User: How does this nanobody sit on its target, altronate hydrolase from Vibrio?

Target: MASVILLKEDDNVLIACRELRPKEVVAMEGSEQAIEVKQPTPVGFKVARMALKKGTLIIKYGVPIGQCSADVEAGELIHTHNLRSQYIPSHQRGGHVHE

Starting nanobody: QGQLVESGGGLVQPGGSLRLSCADAGDTFSGNSRAWYRQAPGKERELVARITLDGKPRYADFVKGRFTISRDNAKSTLYLQMNSLKPEDTAMYYCARVLGSSPELNYWGQGTRVTVSA

Advisor: All structures and binding effects here are computed, not measured. Numbering runs sequentially along each chain, without an antibody scheme.

In CDR2, Arg50, Asp54 and Arg58 form salt bridges with the target, while Leu53 packs against it. CDR1 hydrogen-bonds to target Asp10 and Asn12. CDR3 rests on target Asp10 and Leu57 and makes a backbone hydrogen bond with target Gly62.

User: What does the binder substitution Leu53Pro do?

Advisor: Leu53 lies against target Asn12, Arg49 and Met50. The variant scores about level with the start, which remains the incumbent, or best so far. Proline meets target Asp10 and Met50, and a new hydrogen bond from binder Asn32 to the target's Leu57 backbone may offset lost packing.

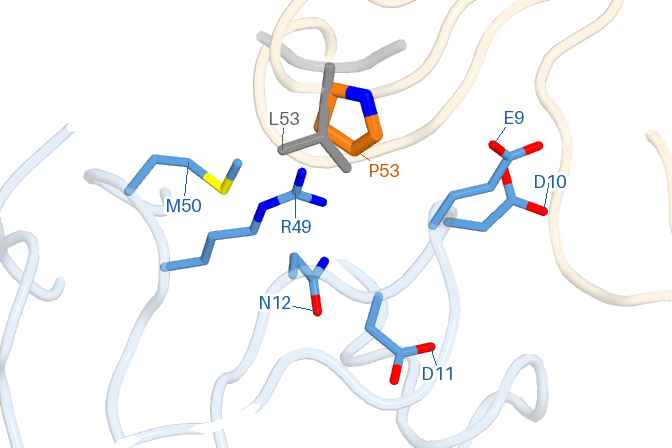
Leu53Pro, with the old side chain gray, the new one orange, and target residues including Asp10 and Met50 blue. Only one of the repeated predictions is pictured each time, with dashes for its possible hydrogen bonds; the description keeps to bonds found in a majority of the models.

User: And Gly100His/Leu105Ile?

Advisor: Both CDR3 residues only graze the target, around its Gly62. This variant is a far poorer predicted binder, with no reliable placement. Histidine may not fit where glycine did, but neither substitution is isolated.

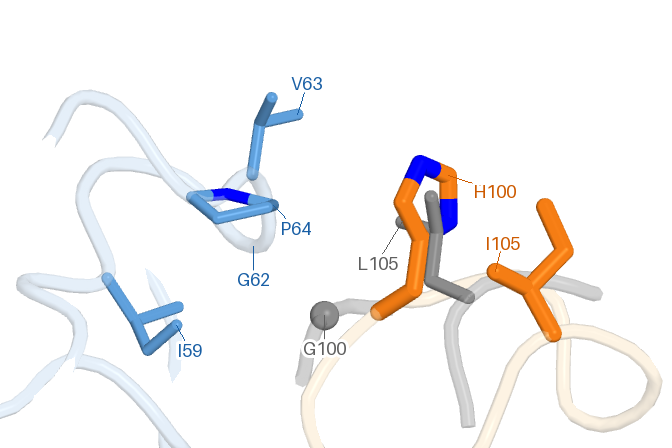
Gly100His/Leu105Ile near target Ile59, Gly62 and Pro64.

User: What about Arg50Glu/Gly100Ala?

Advisor: Arg50 pairs with target Glu9 and Asp10, and Gly100 skims the surface. The variant scores far below the incumbent, and its pose is uncertain. Repulsion between carboxylates is plausible, though alanine could also contribute.

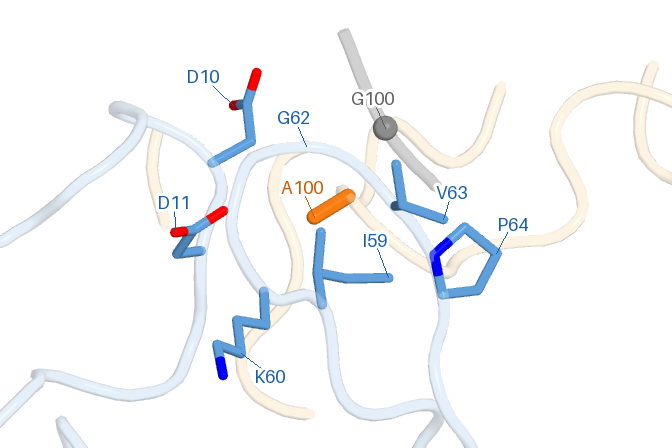
Gly100Ala, overlaid on the earlier pose, near target Asp10 and Gly62.

User: How does Gly31Ile fare?

Advisor: In CDR1, the Gly31 backbone hydrogen-bonds to target Asn12. Isoleucine is predicted to destabilize the complex greatly, and no dependable pose emerges. That close approach may need glycine's small size or flexibility.

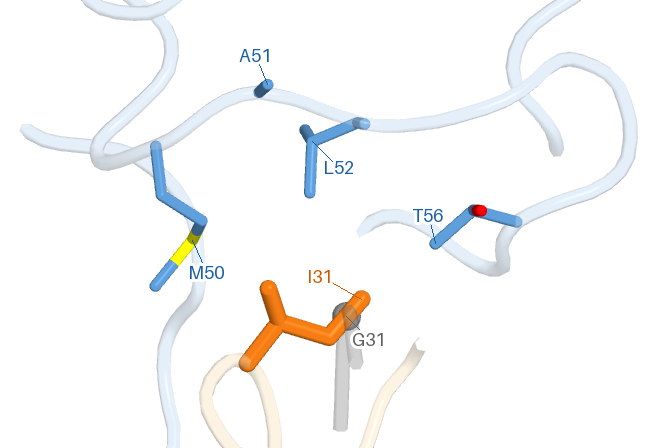
Gly31Ile beside target Met50, Ala51 and Leu52.

User: And Leu53Ile/Leu99Phe?

Advisor: Leu53 touches target Asn12, Arg49 and Met50, while CDR3's Leu99 touches target Leu57. The variant is expected to be a weaker binder. Without a trustworthy pose, contacts cannot explain why.

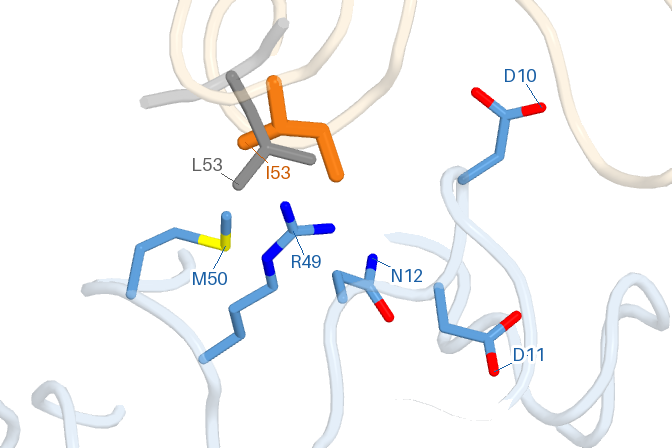
Leu53Ile near target Asn12, Arg49 and Met50.

User: What happens with Leu53Trp?

Advisor: Replacing that same leucine beside target Met50 gives a much poorer predicted binder. It has no settled placement, perhaps because the indole is too bulky.

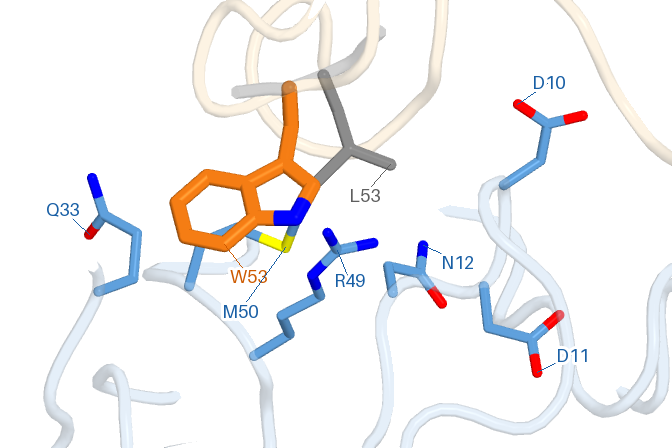
Leu53Trp near target Gln33, Arg49 and Met50.

User: What about Asn32Ile?

Advisor: Asn32, in CDR1, only brushes target Asn12, Thr56, Leu57 and Ile59. The variant scores far above the start and becomes the incumbent. Isoleucine packs against target Thr56, although binder Asp54 loses its salt bridge to target Arg49. Nonpolar packing probably suits this strand better than a loosely engaged amide.

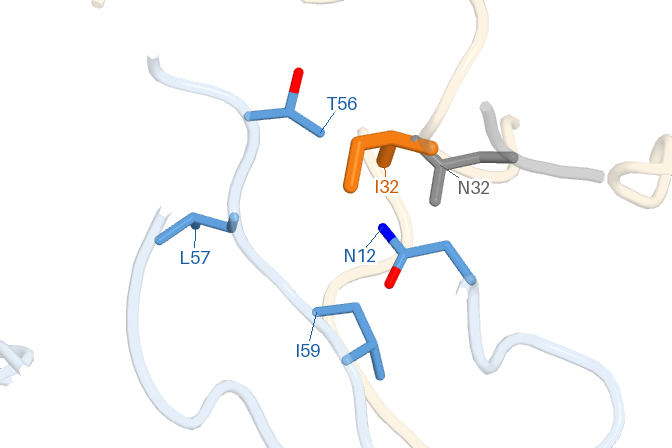
Asn32Ile beside target Thr56, Leu57 and Ile59.

User: And Thr28Ile/Leu53Pro?

Advisor: CDR1's Thr28 rests on target Gly55 and Thr56, and Leu53 on target Asn12, Arg49 and Met50. Together the substitutions are predicted to destabilize the complex. Ile28 keeps threonine's partners, while Pro53 meets target Asp10 and Met50. Binder Asp54 regains its bridge, but binder Val98 leaves target Asp10. Proline's earlier neutrality points tentatively to Ile28, though the background differed.

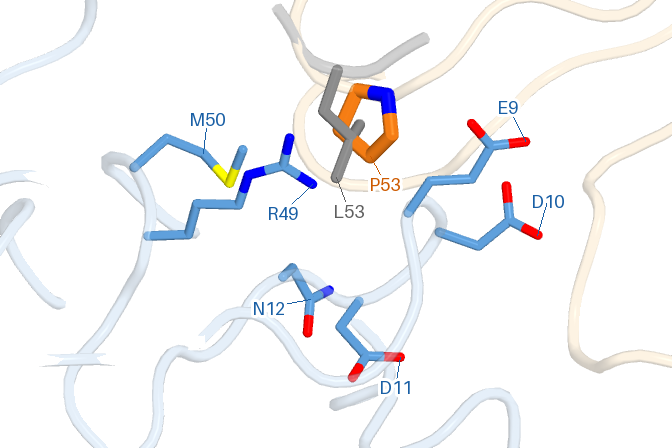
Leu53Pro near target Asp10, Asn12 and Met50.

User: What does Arg50Lys do?

Advisor: Arg50 bridges to target Glu9 and Asp10. The variant is a better predicted binder and takes over as incumbent, retaining Ile32. Lysine keeps both bridges, so the contacts leave the gain unexplained; its compact charged group may fit better.

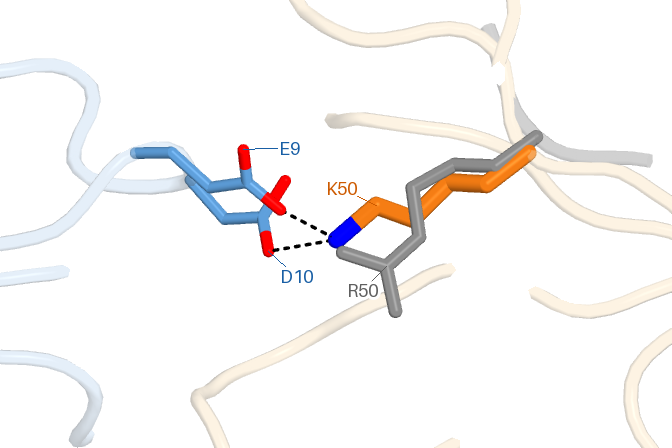
Arg50Lys facing target Glu9 and Asp10.

User: How about Leu99Phe alone?

Advisor: Leu99 sits against target Leu57. This variant is expected to be a much weaker binder. The ring also reaches target Ile59 and Pro64, but the pose shifts. Binder Ser101 loses its backbone bond to target Gly62, and binder Val98 and Leu105 lose packing. The extra bulk seems to dislodge CDR3.

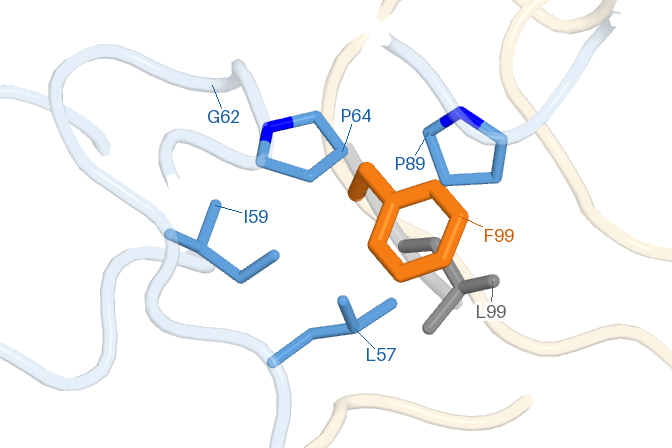
Leu99Phe among target Leu57, Ile59 and Pro64.

User: And Leu53Ile alone?

Advisor: Leucine contacts target Asn12, Arg49 and Met50. The variant scores below the incumbent. Isoleucine keeps those partners and binder Asp54 recovers its bridge, so contacts offer no explanation. Branching nearer the backbone may fit less comfortably.

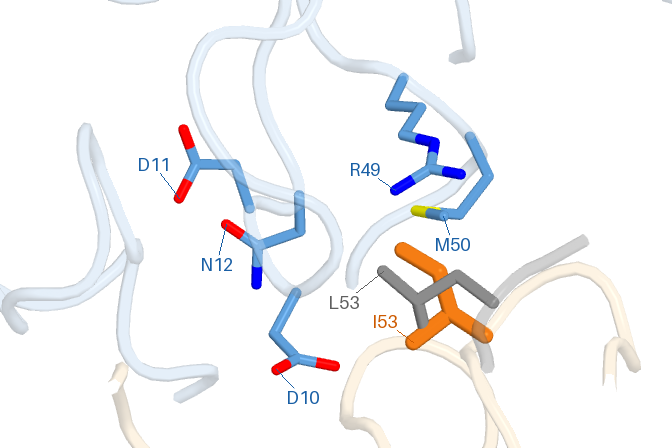
Leu53Ile beside target Asn12, Arg49 and Met50.

User: What about the reversion Ile32Asn?

Advisor: Ile32 leans on target Thr56. Restoring asparagine yields a poorer predicted binder, despite a hydrogen bond to the target's Leu57 backbone. That bond may not repay the cost of stripping water from the amide.

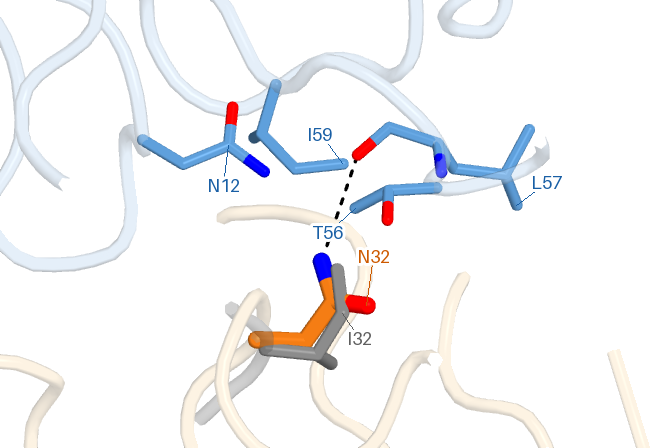
Ile32Asn near target Thr56 and Leu57.

User: How does Asp54Phe fare?

Advisor: In the incumbent, Asp54 has only marginal contact with target Arg49. Phenylalanine is predicted to destabilize the complex. It lies against target Gln33, Arg49 and Met50, but binder Leu53 loses that arginine, suggesting the neighbors compete for space.

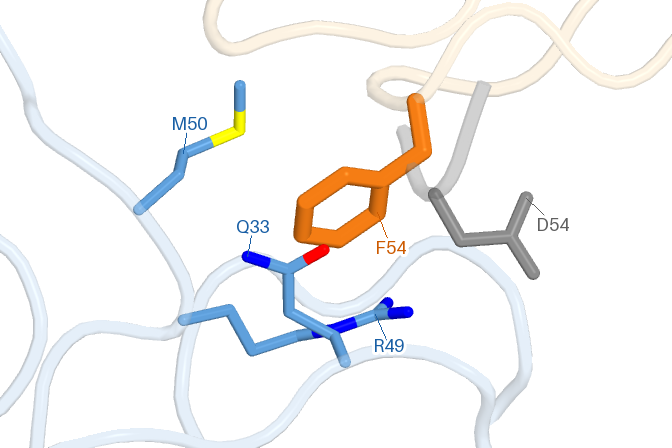
Asp54Phe beside target Gln33, Arg49 and Met50.

User: And Gly31Trp/Asp54Trp?

Advisor: Gly31 bonds through its backbone to target Asn12, and Asp54 grazes target Arg49. The variant scores far below the incumbent and cannot be placed reliably. Crowding would fit earlier results at both positions.

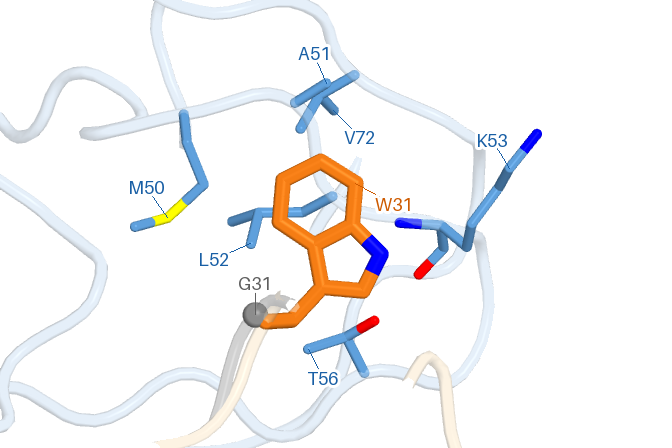
Gly31Trp, overlaid on the earlier pose, near target Met50, Leu52 and Thr56.

User: What does Ile32Leu do?

Advisor: Ile32 packs against target Thr56. With leucine, the design is expected to be a weaker binder. Contact moves to target Ile59, suggesting that shape and reaching the threonine matter beyond hydrophobicity.

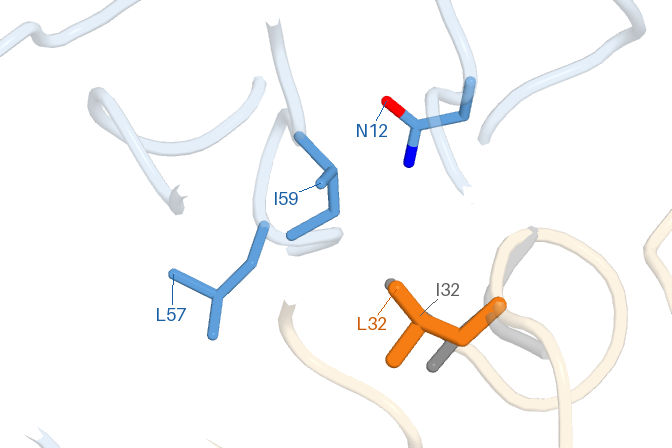
Ile32Leu, with the old binder overlaid on the new pose, near target Leu57 and Ile59.

User: What about Ile32His/Arg34Phe?

Advisor: Ile32 touches target Thr56, whereas Arg34, also in CDR1, has no persistent target contact. The variant scores above the incumbent and replaces it. Histidine spans target Thr56, Leu57 and Ile59, binder Gln1 reaches target Leu57, and binder Asp54 regains its bridge. The ring's broader coverage may help. Phe34 makes no steady contact, but could contribute indirectly.

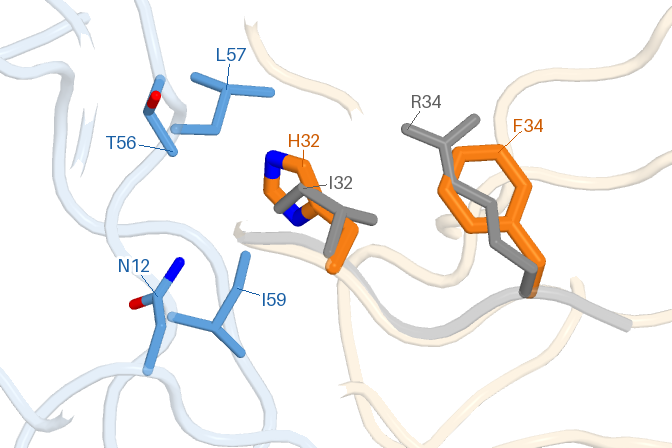
Ile32His/Arg34Phe with target Thr56, Leu57 and Ile59.

User: And His32Ile/Lys50Arg?

Advisor: His32 covers target Thr56, Leu57 and Ile59, while Lys50 pairs with target Glu9 and Asp10. Reverting both gives a far poorer predicted binder. The bridges persist, but Ile32 retains only target Thr56, and binder Leu99 loses target Ile59. Reduced packing may matter, though the two effects cannot be separated.

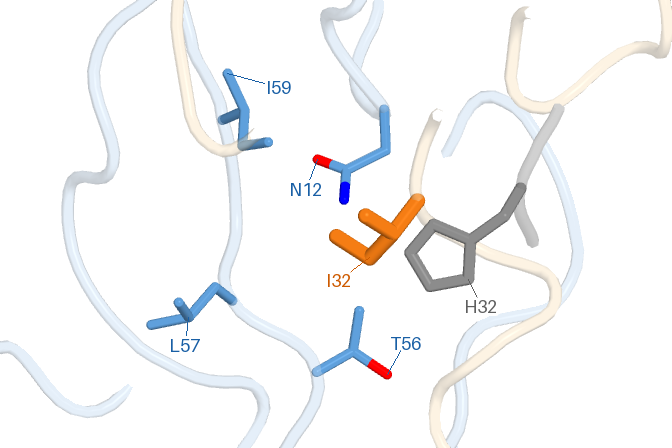
His32Ile beside target Thr56, Leu57 and Ile59.

User: How does Leu53Tyr fare?

Advisor: Leu53 now touches target Asp10, Asn12, Arg49 and Met50. The variant scores below the incumbent. Tyrosine hydrogen-bonds to target Gln33 but gives up target Asp10 and Asn12, apparently a poor trade.

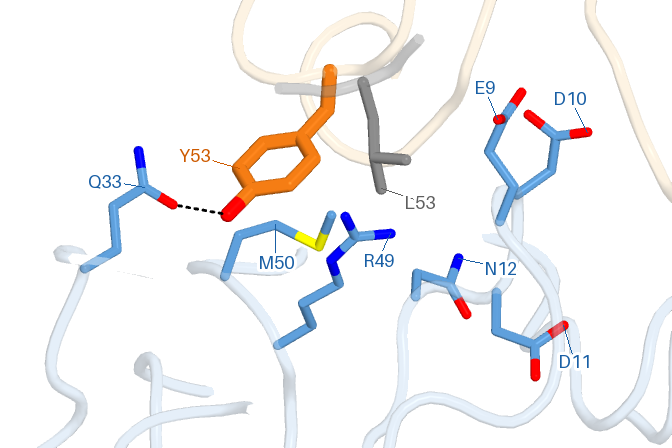
Leu53Tyr near target Gln33, Arg49 and Met50.

User: Which design is best overall, and what does this target want?

Advisor: The best carries Asn32His/Arg34Phe/Arg50Lys. It is a far better predicted binder than the start, with a confidently modelled interface.

Final nanobody: QGQLVESGGGLVQPGGSLRLSCADAGDTFSGHSFAWYRQAPGKERELVAKITLDGKPRYADFVKGRFTISRDNAKSTLYLQMNSLKPEDTAMYYCARVLGSSPELNYWGQGTRVTVSA

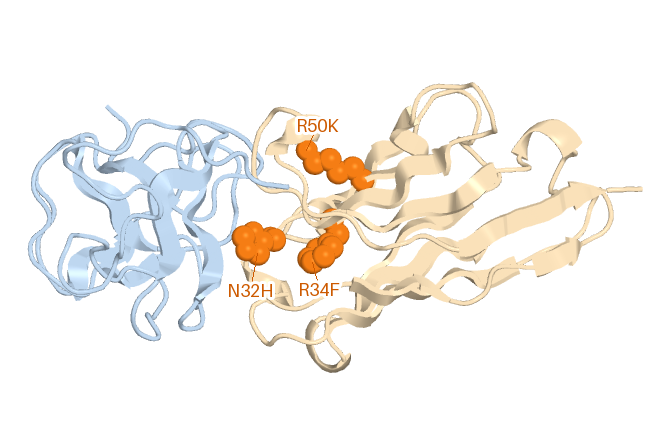
The final complex, with the target pale blue, the binder pale orange, and side chains that differ from the start as orange spheres.

The predictions favor positive charge facing target Glu9 and Asp10, with lysine preferred at binder position 50. Along the target strand bearing Thr56, Leu57 and Ile59, they favor broad packing from binder position 32, best with histidine accompanied by Phe34, and leucine over phenylalanine at 99. Binder Ser33, Arg58 and Ser101 add polar contacts, though no variant tests them.

They also favor keeping binder Gly31, Leu53 and Asp54, and more tentatively Gly100. They disfavor bulk at 31, aromatics at 53 and 54, and probably negative charge at 50. Here, a larger side chain's new contacts tend not to help predicted binding when existing ones are lost in exchange.